# Substitutions in a nanobody against a bacterial endonuclease

A tyrosine set among leucines and a valine on a β-strand marked the centre of the site on the target, a bacterial endonuclease. Helices and loops bordered this largely hydrophobic stretch. All structures and outcomes below were computed by structure prediction, and none was tested experimentally.

Target sequence: MNWSVYIILCSDDSLYTGITTDVPRRFTQHANRQGAKYFRGRHPKQLLYVEHNHNRSSASRRESMIKKLSRMEKWQLIQSGATQPASDSEKLPQDGEKNDF

Starting nanobody (VHH): EVQLVESGGGVVQPGRSLRLSCAASGFTISEYFMHWVRQAPGKGLEWIGNIDLVGNTNYNPSLKSLVTISRDDSTNTLYLQMNSLRAEDTAIYYCAKSKGGFNSRNINRANGYWGKGTLVTVSS

The two are predicted to dock like this:
């Protein structure tokens, strides 16, 4: 099964990390309040990052690693993925900031 | 093998419209962020916009009224519609694939997977 890791910008400017086998469907579920509990008080504003070609186990480990990153480190990951080939995730970036999208 | 092939460029008169195509192979375009970027002679890269996995589009504010990005998932093809072309729109136009959504601040030719580009010349 092909699992993906993703990051969403939320209405309160927080960054949500999740895993799924179908990113567009999961995003829509969150937007319709049929997804994670996190979106009961927040709206998903924008999909920011996607990382394909995981199995469930590797996606779960990657999700855990990303959740431990600071806000700045998460933005650095998002920015590196936006300008690089779809490839590995061997290196983690550094500490938190605000961004305007 | 991942390939991005832009087409539809050429010489056009000012005021005309033009639609560029980017044929993708080796991956499914609806699974990635897909971008259009241009580079005018002697200038830096200018991000035009993107389309995300759910079909939402984002545009460079300075170009928003001029362009429309769409994709056809059945043909695995990305499109750029440009209207009311002017001489300053003369550039090489590239499509690009990425893992993340970005804007003008993050675009760099060394980052991301890019096609070879198609030249648009707006000339009277």
């Amino acid at each position: 099964m092909n699992w993906s890791v993703y990051i969403i910008l939320c209405s309160d400017d927080s960054l949500y990390t999740g895993i799924t086998t179908d990113v567009p469907r999961r995003f829509t579920q969150h937007a319709n309040r049929q997804g994670a509990k996190y979106f009961r008080g927040r709206h998903p504003k924008q999909l920011l990052y996607v990382e394909h070609n995981h199995n469930r186990s590797s996606a779960s480990r990657r999700e855990s690693m990303i959740k431990k990153l600071s806000r700045m480190e998460k933005w650095q990951l998002i920015q590196s993925g936006a300008t690089q080939p779809a490839s590995d995730s061997e290196k983690l970036p550094q500490d938190g900031e605000k961004n305007d999208f | 093998e991942v390939q991005l092939v832009e087409s539809g460029g050429g010489v056009v008169q000012p005021g005309r419209s033009l639609r560029l195509s980017c044929a993708a192979s080796g991956f499914t375009i609806s699974e990635y962020f897909m971008h259009w970027v241009r580079q005018a002679p002697g200038k830096g890269l200018e991000w035009i916009g993107n389309i995300d996995l759910v079909g939402n589009t984002n545009y460079n504010p300075s170009l928003k009224s001029l362009v429309t990005i769409s994709r056809d998932d059945s043909t695995n093809t990305l499109y750029l519609q440009m209207n009311s072309l002017r001489a300053e729109d003369t550039a090489i136009y590239y499509c690009a694939k990425s893992k993340g959504g970005f804007n003008s601040r993050n675009i760099n030719r060394a980052n991301g997977y890019w096609g070879k580009g198609t030249l648009v010349t707006v000339s009277s």

Residues were numbered sequentially along each chain, without an antibody numbering scheme. Every substitution was in the binder, and each mutant was built on and compared with the baseline, the best design up to that point.

## Lys97→Asn

Predicted affinity fell with Lys97→Asn, at the base of CDR3. Neither side chain made steady contact with the target, so direct contacts did not explain the loss. The binder shifted on the target, which may mean that the lysine helped to position the loop.

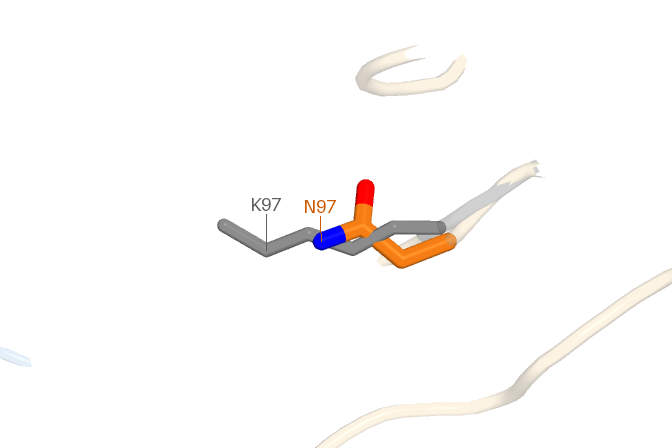
Lys97→Asn with the old binder laid onto the new pose, the old side chain gray and the new orange; target residues, blue in close-ups, were too distant to draw. Only one of the repeated predictions is pictured each time, with dashes for its possible hydrogen bonds; the text follows the consensus of the predictions, so the two can differ.

## Lys97→Gln + Gly112→Phe

Lys97→Gln + Gly112→Phe, both in CDR3, left predicted affinity about level, and the baseline was kept. Position 97 again had no steady partner. Gly112 had grazed target Thr83, Gln84 and Pro85, whereas Phe112 grazed target Gln79. The binder moved, and its Phe102 and Asn111 stopped packing against target Ala82 and Thr83, respectively, at no evident net cost.

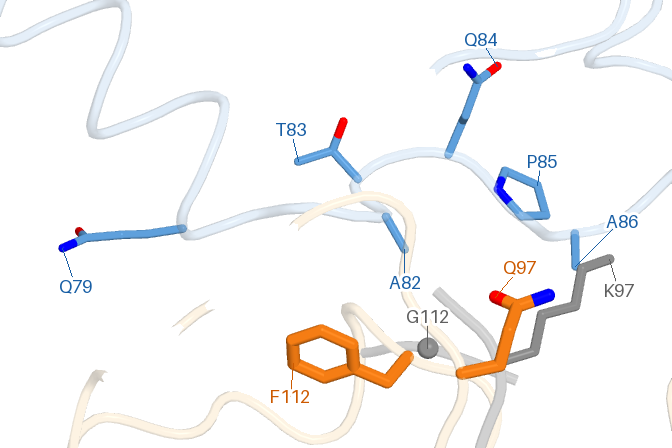
Lys97→Gln + Gly112→Phe, with target Gln79 and Ala82 through Ala86.

## Leu53→Asp + Asn106→Ile

Leu53→Asp + Asn106→Ile brought a large predicted loss, and the mutant could not be placed reliably on the target. Leu53 in CDR2 had nestled against target Val23, Leu47 and Val50, while Asn106 in CDR3 had only brushed target Gln79. Burying a carboxylate among hydrophobic side chains is costly, making Asp53 the likelier cause, though it was not tested alone.

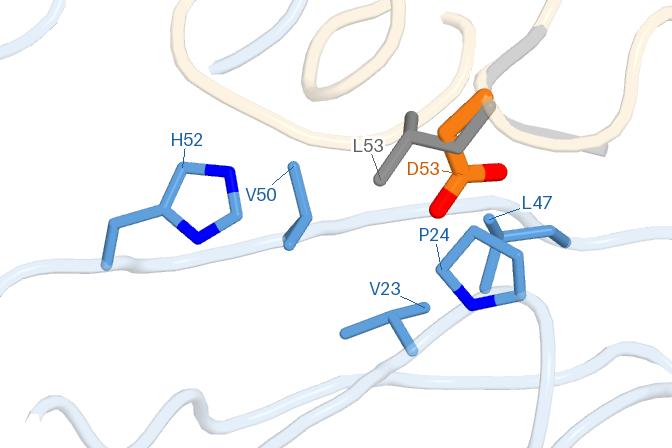
Leu53→Asp laid onto the baseline pose, near target Val23, Leu47 and Val50.

## Ser98→Gly + Lys99→Asn

The CDR3 mutant Ser98→Gly + Lys99→Asn came out far behind in the prediction, with no dependable binding mode. Ser98 had rested on target Ala82. Lys99 had lain against target Tyr49 and Gly81 and formed backbone hydrogen bonds with target Val50 and Gly81. Asparagine lacks lysine's long aliphatic stem and glycine loosens a loop, so either could have undone this arrangement.

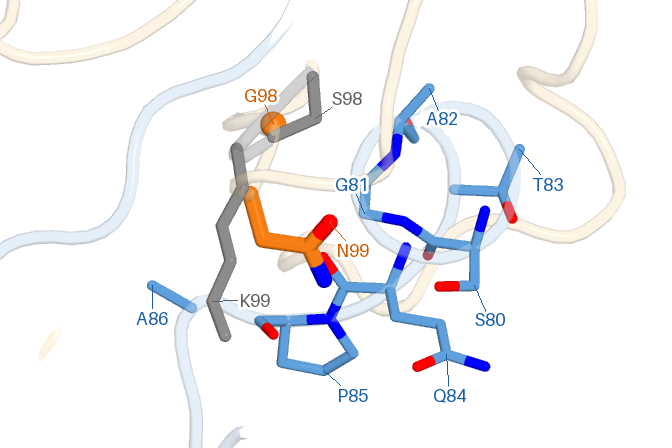
Ser98→Gly + Lys99→Asn laid onto the baseline pose, with target Ser80 through Ala86.

## Gly100→Asp

With Gly100→Asp alone, predicted affinity fell steeply. This CDR3 glycine had been hydrogen-bonded, backbone to backbone, with target Gly81, and the mutant's position was uncertain. Such a close approach of the two chains probably left little room for a charged side chain.

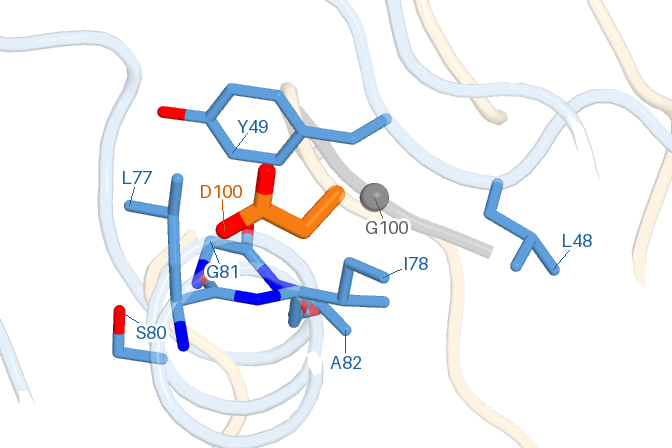
Gly100→Asp laid onto the baseline pose, near target Leu48, Tyr49, Ile78 and Gly81.

## Asp52→Phe + Asn108→Thr

A large predicted loss followed Asp52→Phe + Asn108→Thr, and no trustworthy complex emerged. Binder Asp52 in CDR2 had only skimmed target Leu47, and Asn108 in CDR3 had no steady partner. These sparse contacts did not account for the result, although a bulky ring might have disturbed neighbouring binder Leu53.

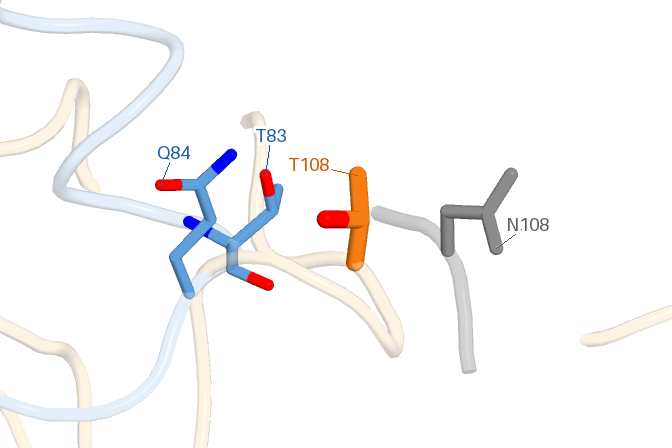
Asn108→Thr laid onto the baseline pose, with target Thr83 and Gln84.

## Phe33→Ile + Arg105→Ser

Phe33→Ile + Arg105→Ser sharply lowered predicted affinity and left the binder's placement unresolved. Phe33 in CDR1 had covered the target strand from Leu47 to Val50, whereas Arg105 in CDR3 had made no lasting contact. Isoleucine is hydrophobic but lacks a broad, flat face, so poorer coverage of the strand was a plausible cause. An indirect effect of Ser105 remained possible.

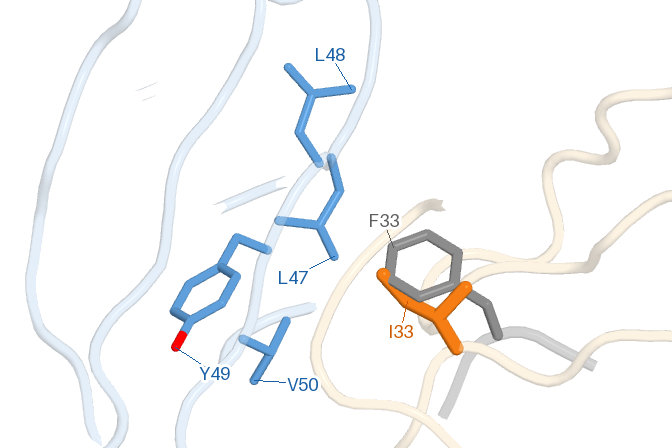
Phe33→Ile beside target Leu47, Leu48, Tyr49 and Val50.

## Ser98→Tyr + Gly101→Pro

In the prediction, Ser98→Tyr + Gly101→Pro finished far behind the baseline and gave no credible complex. Within CDR3, Ser98 had touched target Ala82, and Gly101 had shared a backbone hydrogen bond with target Leu48. Proline has no amide hydrogen and restricts the backbone, which could have broken that pairing. The much larger tyrosine might also have crowded the loop.

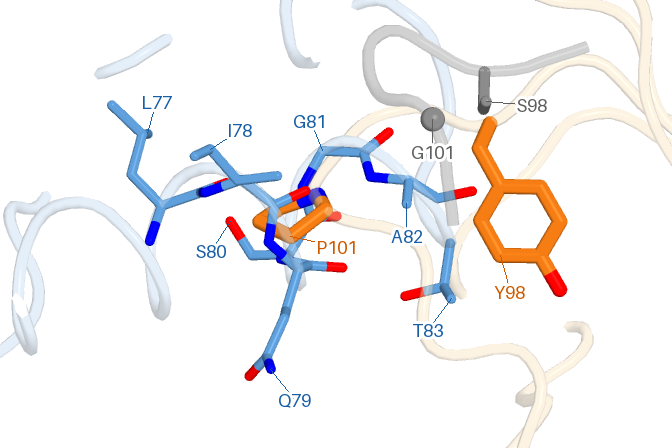
Ser98→Tyr + Gly101→Pro laid onto the baseline pose, with target Leu77 through Thr83.

## Leu53→His + Phe102→Asn

Predicted affinity dropped heavily with Leu53→His + Phe102→Asn, and the new contacts could not be assigned. Polar side chains replaced both the leucine lying on target Val23, Leu47 and Val50 and the CDR3 ring lying on target Ala82. Like the Asp53 mutant, this suggested that position 53 needed a nonpolar residue, though neither isolated the effect.

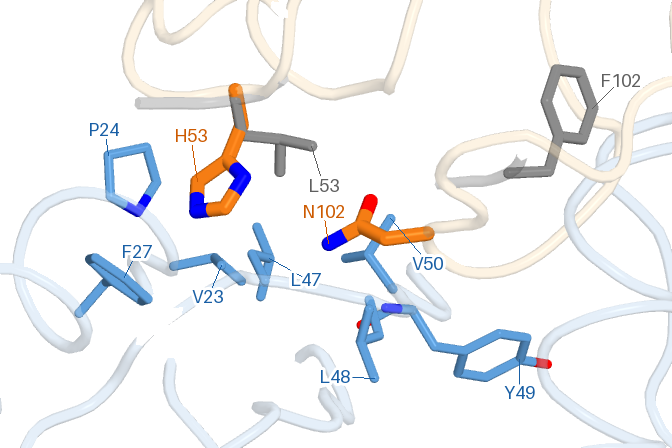
Leu53→His + Phe102→Asn laid onto the baseline pose, with target Val23, Pro24, Phe27 and Leu47 through Val50.

## Ile107→Val

Ile107→Val made no appreciable difference to predicted affinity and was not carried forward. Neither residue at this CDR3 position engaged the target steadily. The pose shifted and binder Asn58 gained a hydrogen bond to target Gln46, without a net benefit.

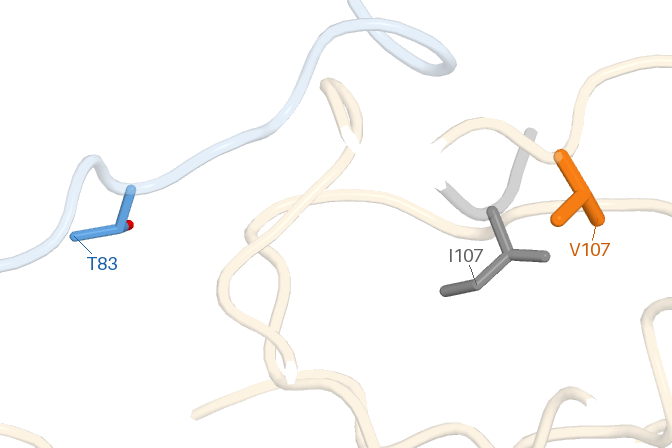
Ile107→Val, with target Thr83.

## Glu31→Arg + Ala110→Asn

Predicted affinity rose with Glu31→Arg + Ala110→Asn, and this mutant became the baseline. In CDR1, Glu31 had packed against target His52 and hydrogen-bonded to it through the backbone. Arg31 kept both interactions and added a side-chain hydrogen bond, as suits a long donor beside an imidazole that can act as acceptor. In CDR3, Ala110 had grazed target Thr83, while Asn110 had no steady partner. The new bond offered the simplest explanation, but the pose also moved and the substitutions were not separated.

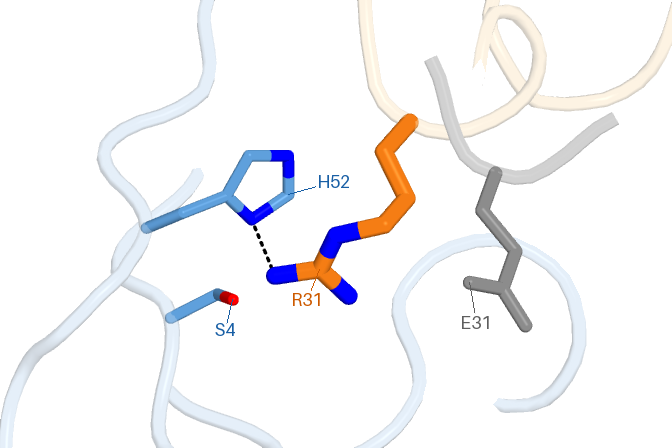
Glu31→Arg beside target Ser4 and His52.

## Gly101→Asn

Gly101→Asn produced a large predicted gain and was added to the baseline. In a shifted pose, Asn101 preserved glycine's backbone pairing with target Leu48, packed against that leucine and hydrogen-bonded to the backbone of target Leu47. An exposed strand offers polar backbone groups even where its side chains are hydrophobic, and the small amide probably helped by satisfying one of them.

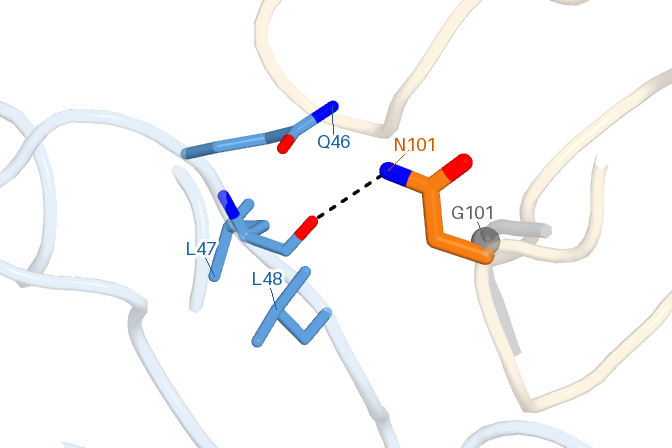
Gly101→Asn beside target Gln46, Leu47 and Leu48.

## Tyr32→Met + Phe33→Arg

The CDR1 pair Tyr32→Met + Phe33→Arg came out far behind in the prediction and had no well-defined pose. Tyr32 had leaned on target His52, and Phe33 on the target strand around Tyr49. Both rings were lost, and a positive charge probably suited the strand's leucines and valine poorly.

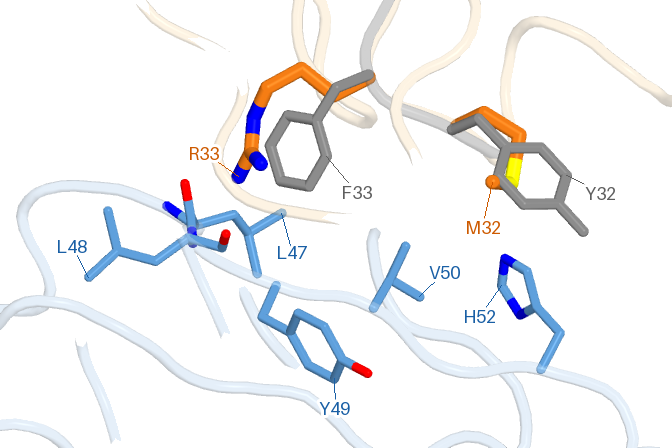
Tyr32→Met + Phe33→Arg laid onto the baseline pose, with target Leu47 through Val50 and His52.

## Asp52→Ser

Asp52→Ser by itself caused a steep fall in predicted affinity, and the binder could no longer be placed with confidence. The aspartate's marginal contact with target Leu47, seen earlier, did not explain this. Since both a small and a bulky replacement accompanied large losses, Asp52 may have supported the shape of the binder's own loops.

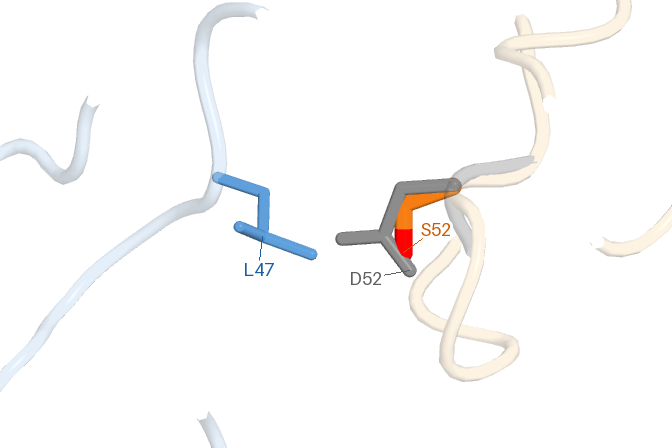
Asp52→Ser laid onto the baseline pose, near target Leu47.

## Tyr32→Leu + Phe33→His

For Tyr32→Leu + Phe33→His the predicted loss was large, and the binding geometry was uncertain. Leucine removed the ring that had met target His52. Histidine kept a ring at position 33, but a smaller and more polar one, presumably a poorer match for target Leu47 through Val50. Either substitution could have contributed.

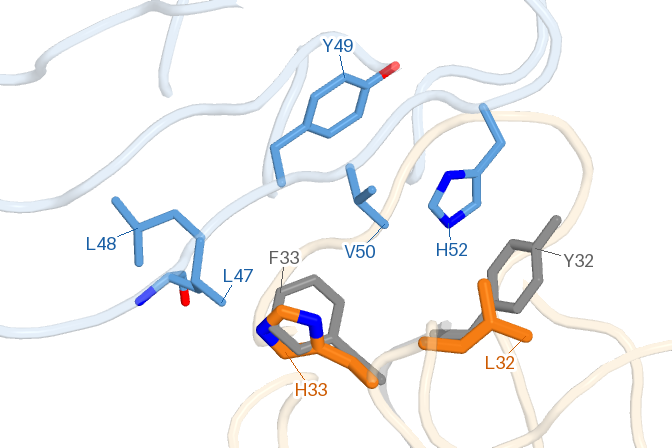
Tyr32→Leu + Phe33→His laid onto the baseline pose, with target Leu47 through Val50 and His52.

## Tyr32→Trp + Val54→Asn

Tyr32→Trp + Val54→Asn trailed the baseline by a wide margin in the prediction, with no reliable structure for the complex. Val54 in CDR2 had sat against Pro24 and Phe27 of a target helix, whose side chains offer an amide little polar support. Tryptophan may also have been too large for tyrosine's place beside target His52.

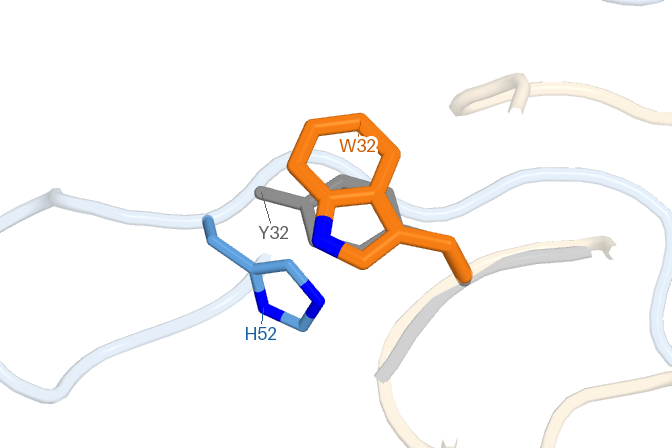
Tyr32→Trp laid onto the baseline pose, beside target His52.

## Arg31→Met + Val54→Trp

Predicted affinity fell far with Arg31→Met + Val54→Trp, and no convincing pose was found. Methionine could not donate arginine's side-chain hydrogen bond to target His52. Tryptophan, although hydrophobic, may have overfilled the space that valine occupied beside target Pro24 and Phe27. Their separate shares were unknown.

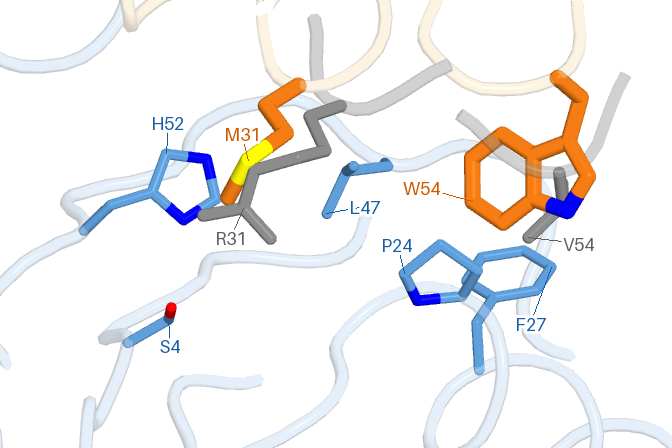
Arg31→Met + Val54→Trp, with target Pro24, Phe27, Leu47 and His52.

## Val54→Ile + Ser98→Gly

Val54→Ile + Ser98→Gly gave a large predicted loss. Ile54 kept valine's contact with target Phe27 but exchanged target Pro24 for Leu47. Ser98 had no steady partner in this baseline, and Gly98 only brushed target Gly81. As the binder moved, its Lys99 and Gly100 regained backbone hydrogen bonds with target Gly81, while its Asn111 lost a bond to the backbone of target Gln79. A poorer fit at the helix or a more flexible CDR3 may have outweighed the regained bonds.

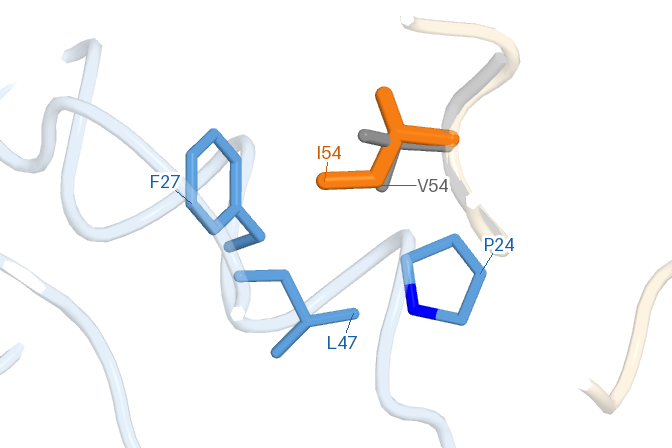
Val54→Ile with the old binder laid onto the new pose, near target Pro24, Phe27 and Leu47.

## Tyr32→Phe + Phe102→Gly

Tyr32→Phe + Phe102→Gly came out ahead in the prediction, and both substitutions were kept. Phe32 lay against target His52 as tyrosine had. Phe102 had no steady contact in this baseline, and Gly102 lightly touched target Leu48, Tyr49 and Ile78.

The contacts along the strand also rearranged. Binder Asn101 gained packing and a hydrogen bond with target Tyr49, took over backbone pairing with target Val50 from binder Lys99, and gave up its bond to target Leu47. Binder Phe33 lost contact with target Leu48. Glycine may have let CDR3 settle differently along the strand, but its effect was not separated from that of Phe32.

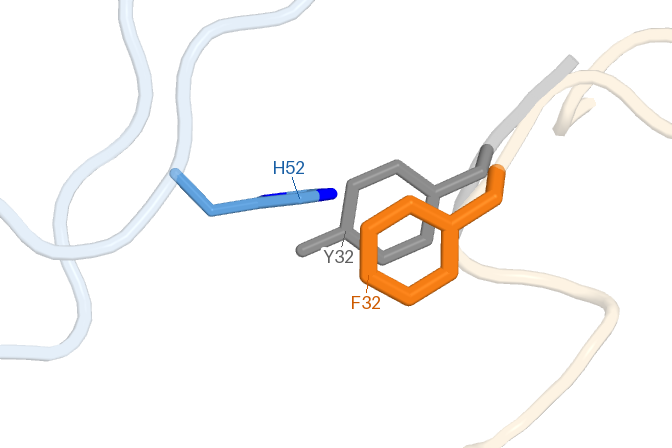
Tyr32→Phe beside target His52.

## Glu31→Arg + Tyr32→Phe + Gly101→Asn + Phe102→Gly + Ala110→Asn

The best design carried these five substitutions. Its predicted affinity was far above that of the start, and its interface was modelled with confidence.

Final sequence: EVQLVESGGGVVQPGRSLRLSCAASGFTISRFFMHWVRQAPGKGLEWIGNIDLVGNTNYNPSLKSLVTISRDDSTNTLYLQMNSLRAEDTAIYYCAKSKGNGNSRNINRNNGYWGKGTLVTVSS

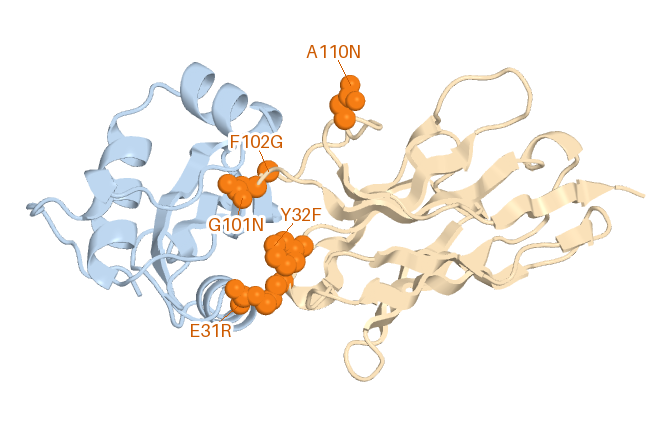
The final complex, with the target pale blue, the binder pale orange and side chains that differ from the start as orange spheres.

## What the predictions favored for this target

The predictions favored a closely fitted hydrophobic core: binder Phe33 on target Leu47, Tyr49 and Val50, binder Leu53 on target Val23, Leu47 and Val50, and binder Val54 on target Pro24 and Phe27. This pointed to a nonpolar ring at 33, an aliphatic side chain at 53 and a compact one at 54, although all three were varied only in double mutants. Beside target His52, the preferred binder residues were a long hydrogen-bond donor at 31 and a phenylalanine-sized ring at 32.

Along the target strand, the predictions favored small amides and backbone pairing, with asparagine at binder position 101 the only gain traced to a single substitution. In the final model, it paired with the backbone of target Val50 and hydrogen-bonded to target Tyr49 and Glu51. Beyond the flexible Gly102, binder Asn103 bonded to the backbone of target Leu47 and Leu48. At the rim, binder Asn58 and Ser104 hydrogen-bonded to target Gln46 and Gln79, respectively.

The clearest changes to avoid were Gly100→Asp and Asp52→Ser, each enough for a large predicted loss. The double mutants further argued against charged, polar or differently shaped side chains in the hydrophobic core, glycine or tyrosine at binder position 98, and proline where CDR3 paired with the strand.